# Design review: a minibinder for a fatty acid-binding protein

The target was fatty acid-binding protein 1-like from Watersipora subatra.

Target sequence: MSVAQSFVGTWKIDNDASENLGNYLEAIGLAGDMIEGAVQAETYVEWSVNGDKITQTMKAKGNSHETTFTLGNEFSETLAGGRVYQTTFTEEGGKLVRTQKGSPYNCTSTTELVGGQLVETRTCESSPPVSCVRKMIRV

Starting binder: ENEKIPDYKKIYEELKEIAKKNKGNPEKTLEEAKKLLESKGFLVVGVEAKRELIKVNGKLVEGTVYYIIIKLEDIGPVPIKIEQN

All structures and binding effects described here were computed, and none has been checked by experiment.

## 1. Glu1Asp

The first mutant shortened the binder's N-terminal Glu1, which had no stable contact with the target. The mutation was predicted to be harmless. Asp1 found no partner either, which probably explains the lack of effect, and the starting design remained the reference.

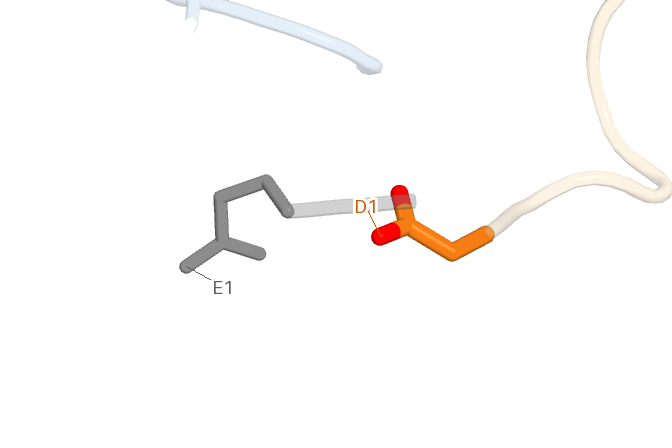
Glu1Asp, with the old binder overlaid on the new pose, the old side chain gray and the new one orange; target residues, blue in other close-ups, are too distant to appear. The close-ups each come from a single predicted structure, whose polar contacts are dashed; only those that persist from model to model count as bonds in the text.

## 2. Ile70Arg and Val78Phe

Ile70 in the binder's second strand grazed target Met34, while Val78 in the third rested on target Ala38. Replacing both was predicted to be damaging, and the pair was dropped. The mutant could not be placed reliably on the target. A new charge or extra bulk may fit poorly against these nonpolar helix residues.

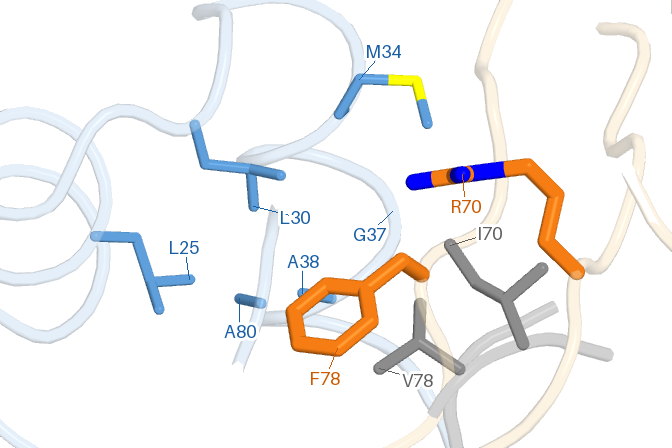
Ile70Arg and Val78Phe, with target Leu30, Met34, Gly37 and Ala38.

## 3. Tyr8Gln and Asp74Leu

Tyr8 in the binder's first helix lay against target Leu30, Ala31 and Met34. Binder loop residue Asp74 formed salt bridges with target Arg98 and Arg122 and a hydrogen bond with Gln100. This mutant was set aside, its mutations predicted to be harmful. No dependable pose emerged, and the cause could have been lost aromatic packing, lost charge pairing or both.

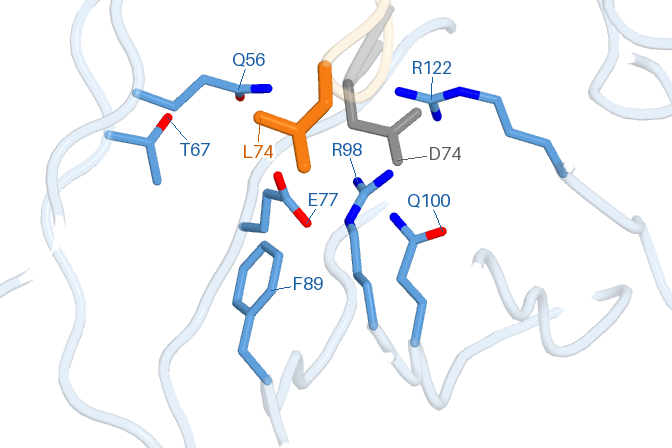
Asp74Leu among target Glu77, Arg98, Gln100 and Arg122.

## 4. Glu73Gln

Binder Glu73, in the loop between the second and third strands, touched target Ile28 and Leu79 and paired with Arg83. Removing its charge was predicted to be tolerated, leaving the reference unchanged. Gln73 lay against target Glu77 and Leu79 without the salt bridge. New packing by binder Pro77 and Pro79 may have compensated.

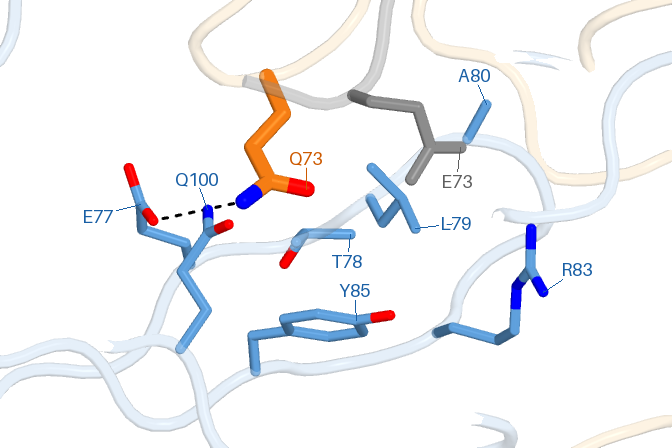
Glu73Gln beside target Glu77, Leu79 and Arg83.

## 5. Tyr12Asn

Tyr12 in the binder's first helix leaned on target Asp33. The predicted effect of asparagine was neutral, so it was not adopted. Asn12 hydrogen-bonded to the backbone of target Ala31, perhaps replacing the ring's packing with an interaction of similar value.

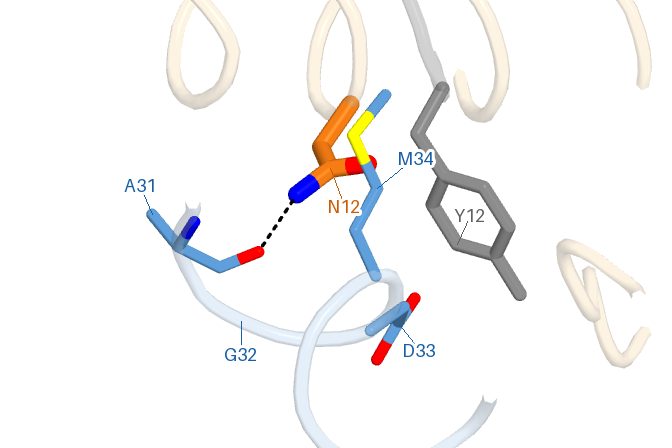
Tyr12Asn near target Ala31, Asp33 and Met34.

## 6. Lys40Glu and Ile70Val

Lys40 in the binder's second helix and Ile70 in its second strand only brushed target Gly81 and Met34, respectively. Together the mutations were predicted to be harmless, and the reference stood. Glu40 stayed at the fringe of Gly81, Val70 had no lasting contact, and binder Tyr12 gained packing on Met34. Both sites seemed to contribute little directly.

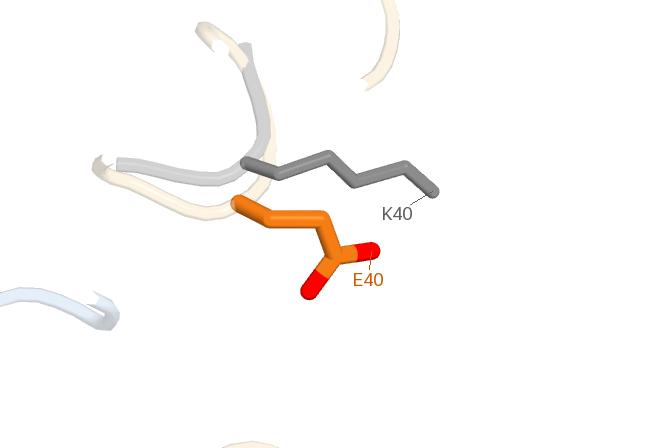
Lys40Glu, with no target residue near enough to draw.

## 7. Glu73Ile and Val78Trp

This mutant replaced binder Glu73, the salt-bridge partner of target Arg83, and Val78, which sat on target Ala38. The combination was predicted to be harmful and was discarded. Its placement was too uncertain to assign contacts. As in mutant 2, an aromatic ring at binder position 78 may have crowded the target helix, although neither mutant isolated that change.

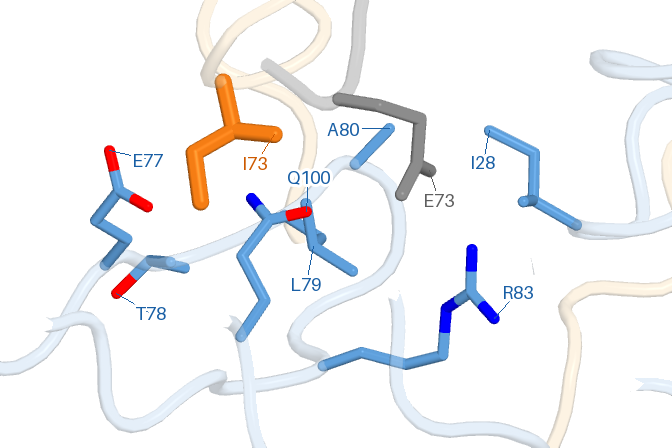
Glu73Ile with target Ile28, Leu79 and Arg83.

## 8. Tyr8Leu and Asp74His

Binder Tyr8, on target Leu30, Ala31 and Met34, became leucine, while Asp74, paired with target Arg98 and Arg122, became histidine. The changes were predicted to be damaging, and neither was kept. Modelling gave no trustworthy complex. A mostly neutral histidine would probably be a poor substitute for a carboxylate beside arginines, but the loss of Tyr8 could also have been responsible.

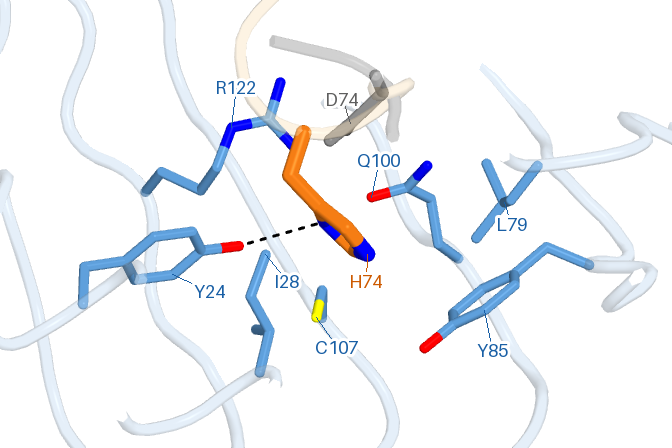
Asp74His near target Tyr24, Gln100 and Arg122.

## 9. Val45Asn

Val45 in the binder's first strand made glancing contact with target Asn63 and Ser64. Asparagine was predicted to be tolerated but did not displace the reference. Asn45 settled against Asn63 with no evident hydrogen bond, which may be why the added polarity brought nothing.

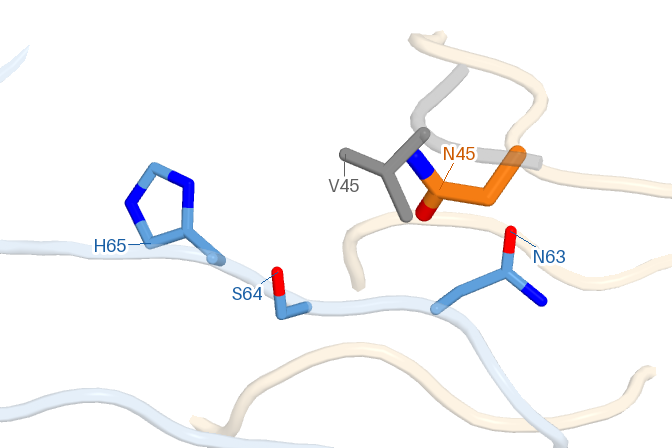
Val45Asn alongside target Asn63, Ser64 and His65.

## 10. Glu3Asn and Phe42Ile

Two binder loop residues changed: Glu3, which skimmed target Ser103, and Phe42, which lay on target Met34 and Ala80. The pair was predicted to be strongly advantageous, and this mutant became the reference.

Asn3 made a backbone-to-backbone hydrogen bond with target Gly81 and touched Arg83, whereas Ile42 hardly reached Ala80. Binder Pro6 gained packing on target Gly81, as did Tyr12 on Ala31 and Met34, while contacts with target Ile28 and Leu25 were lost. The smaller residue at 42 may have let the binder's N-terminal region settle closer, but the two contributions could not be separated.

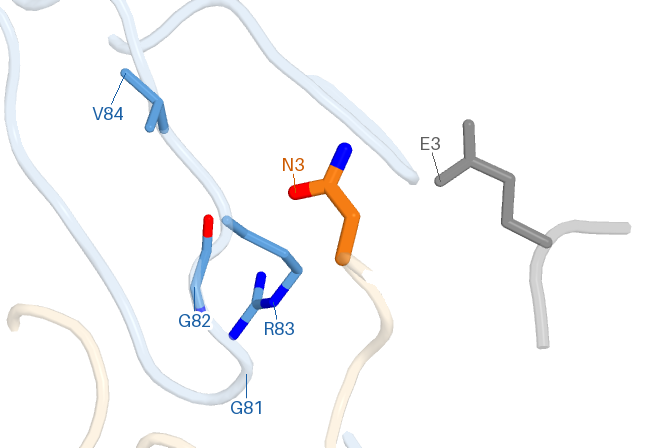
Glu3Asn near target Gly81, Gly82 and Arg83, with the old binder overlaid on the new pose.

## 11. Glu1Gln and Glu73Asp

In the new reference, binder Glu1 brushed target Gly81, and Glu73 paired with target Arg83. Mutating both was predicted to be helpful, so both changes were carried forward.

Gln1 had no persistent contact. Asp73 kept the salt bridge, packed against target Leu79 and hydrogen-bonded to the backbone of Ala80, although binder Asn3 lost its packing on Arg83. The shorter acid plausibly fitted this site better, but it was not tested alone.

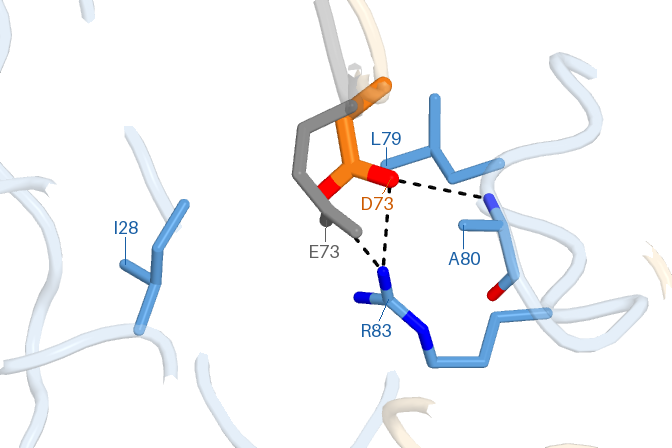
Glu73Asp beside target Leu79, Ala80 and Arg83.

## 12. Lys9Glu and Tyr12Lys

Along the binder's first helix, Lys9 touched target Ala31, and Tyr12 covered Asp33 and Met34. These substitutions were predicted to be severely damaging and went no further. Glu9 still touched Ala31 and Lys12 formed a salt bridge with Asp33, but the Met34 packing at that position disappeared, as did binder Tyr8's contact with target Gly29. A surface salt bridge may have been too little compensation. Since Tyr12Asn had been tolerated in an earlier reference, the charge reversal at position 9 was also suspect.

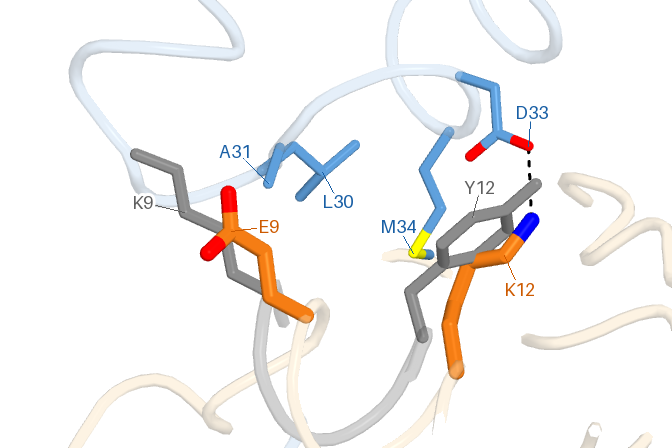
Lys9Glu and Tyr12Lys facing target Ala31, Asp33 and Met34.

## 13. Asp73Leu

Binder Asp73, which engaged target Leu79, Arg83 and the Ala80 backbone, was exchanged for a nonpolar residue of similar shape. Leucine was predicted to be very harmful, so aspartate stayed. Leu73 touched target Glu77 and Leu79 but made neither polar interaction, and binder Asn3 lost its hydrogen bond to target Gly81. Given the earlier tolerance of glutamine, polarity here may have mattered more than charge alone.

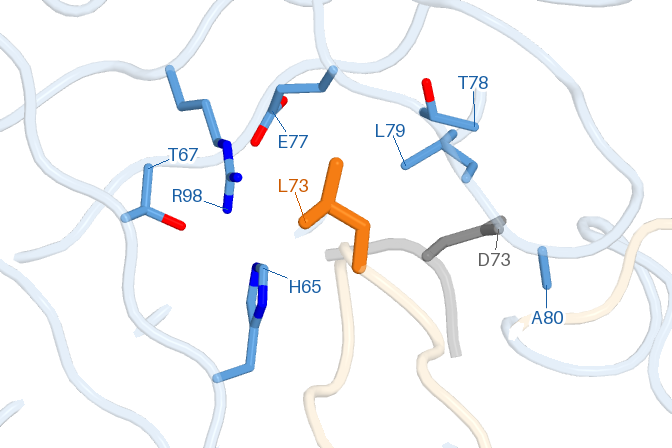
Asp73Leu with target Glu77, Leu79 and Ala80.

## 14. Lys71Phe and Pro77Phe

Lys71 in the binder's second strand rested on target His65, and Pro77 in the third lay across target Met58, Lys59 and Ala60. Phenylalanine at both sites was predicted to be harmful, and the reference was retained. Phe71 added Met58 and Phe77 added target Asn63 and Ser64. However, binder Tyr67 and Ile69 lost target Lys61, and Tyr12 lost Met34, so the rings may have gained contacts at the expense of other residues.

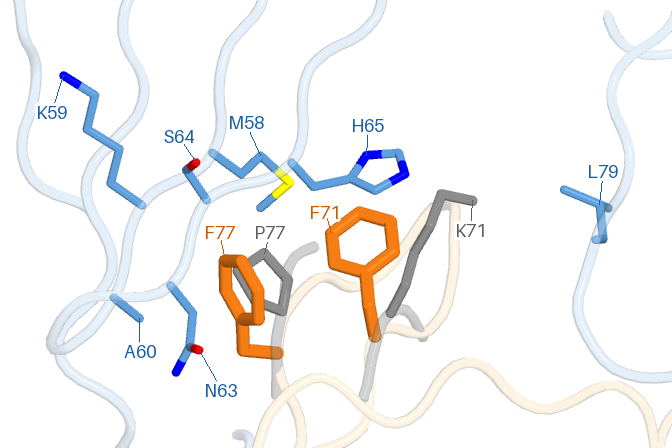
Lys71Phe and Pro77Phe against target Met58, Lys59, Asn63 and His65.

## 15. Lys71Phe

Here only binder Lys71, the neighbour of target His65, was replaced. On its own, the mutation was predicted to be highly damaging and was rejected. Phe71 again touched target Met58 and His65 while binder Tyr67 and Ile69 left target Lys61, and Asn3 lost its bond to target Gly81. The rigid ring probably shifted the binder. The milder result of mutant 14 suggested that Phe77 had offset part of the cost.

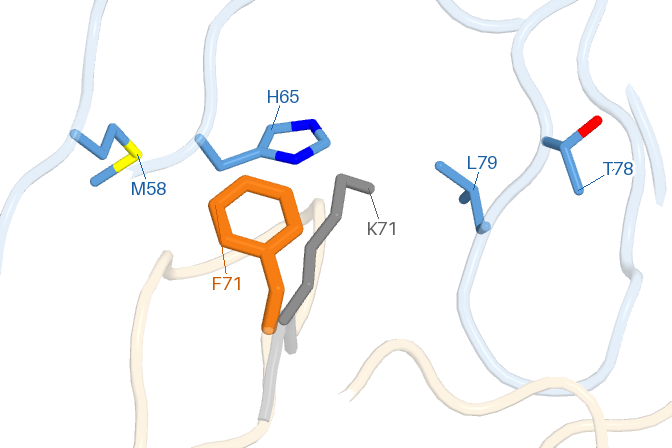
Lys71Phe near target Met58, His65 and Leu79.

## 16. Pro77Leu

Leucine replaced binder Pro77, which sat on target Met58, Lys59 and Ala60. Predicted to be advantageous, it joined the reference. Leu77 kept Met58 and Lys59, gave up Ala60 and reached target Asn63 and Ser64, with no contacts lost elsewhere. A longer nonpolar side chain likely spanned these target strands better, and removing proline may also have eased the binder's own strand.

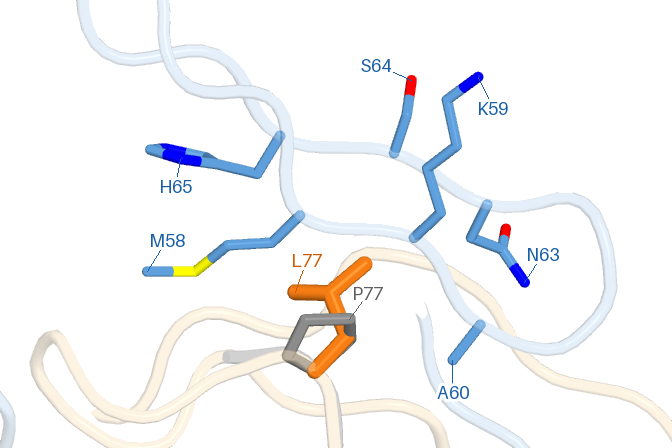
Pro77Leu across target Met58, Lys59, Asn63 and Ser64.

## 17. Ile5Glu

Ile5 in the binder's N-terminal loop nestled against target Arg83 and Pro104. An acid there was predicted to be harmful, and isoleucine was kept. Glu5 formed a salt bridge with Arg83 but left Pro104, and binder Asp74 lost its hydrogen bond to target Gln100. With binder Asp73 already serving Arg83, another charge partner was probably worth less than the nonpolar packing.

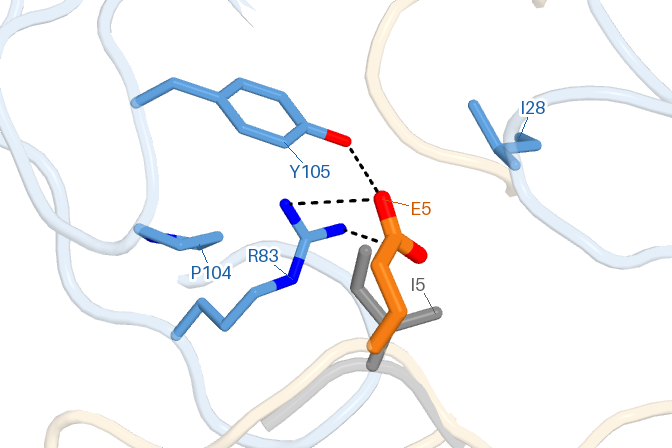
Ile5Glu beside target Arg83, Pro104 and Tyr105.

## 18. Gly46Gln and Leu77Ile

Gly46 in the binder's first strand just reached target Asn63, while Leu77 contacted target Met58, Lys59, Asn63 and Ser64. The double mutation was predicted to be damaging and was not carried forward. Gln46 hydrogen-bonded to Asn63, and Ile77 traded Asn63 for target Ala60. Binder Tyr67 and Ile69 lost target Lys61, and Pro79 lost Ala41. Either the added side chain or isoleucine's branching near the backbone could have displaced the binder's sheet.

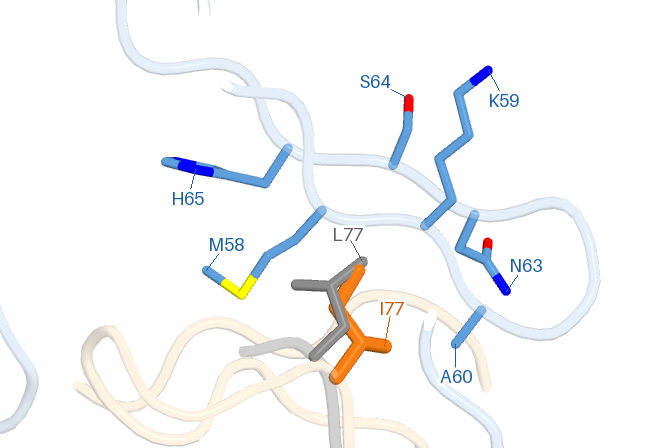
Leu77Ile with target Met58, Lys59, Ala60 and Ser64.

## The final design and what the target favors

Mutant 16 was the best design, predicted to bind far better than the start. It carried Glu1Gln, Glu3Asn, Phe42Ile, Glu73Asp and Pro77Leu.

Final binder: QNNKIPDYKKIYEELKEIAKKNKGNPEKTLEEAKKLLESKGILVVGVEAKRELIKVNGKLVEGTVYYIIIKLDDIGLVPIKIEQN

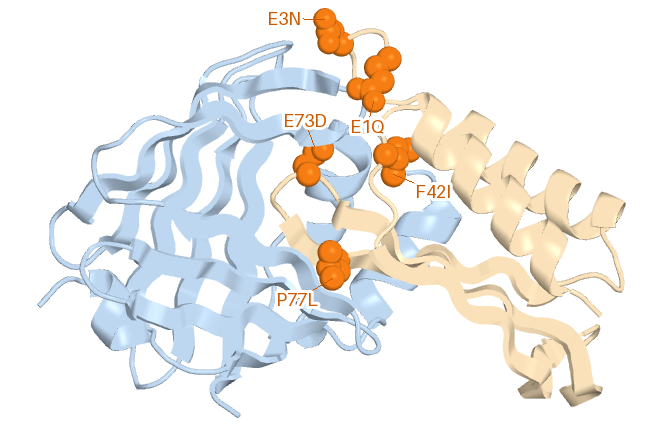
The final complex, with the target pale blue, the binder pale orange and side chains that differ from the start as orange spheres.

The predictions favored short acids in the binder's strand-connecting loop: Asp73 for target Arg83 and the Ala80 backbone, and Asp74 for target Arg98, Arg122 and Gln100. They also favored nonpolar packing from binder Leu77 on the target strands around Met58, from Ile5 on target Pro104 and probably from Tyr8 on target Leu30 and Met34. Binder Asn3 and Ile42 were favored as a pair, with a backbone bond from Asn3 to target Gly81. The evidence for Tyr8 and Asp74 was likewise joint.

The predictions argued against leucine at binder position 73, phenylalanine at 71 and glutamate at 5. Paired mutations also cautioned against aromatics at 78, Glu9 with Lys12, and Gln46 with Ile77. Several poorer mutants gained a salt bridge or extra packing while giving up contacts elsewhere, repeatedly with target Lys61 or Gly81. Overall, the models favored modest changes in side-chain size that preserved those contacts.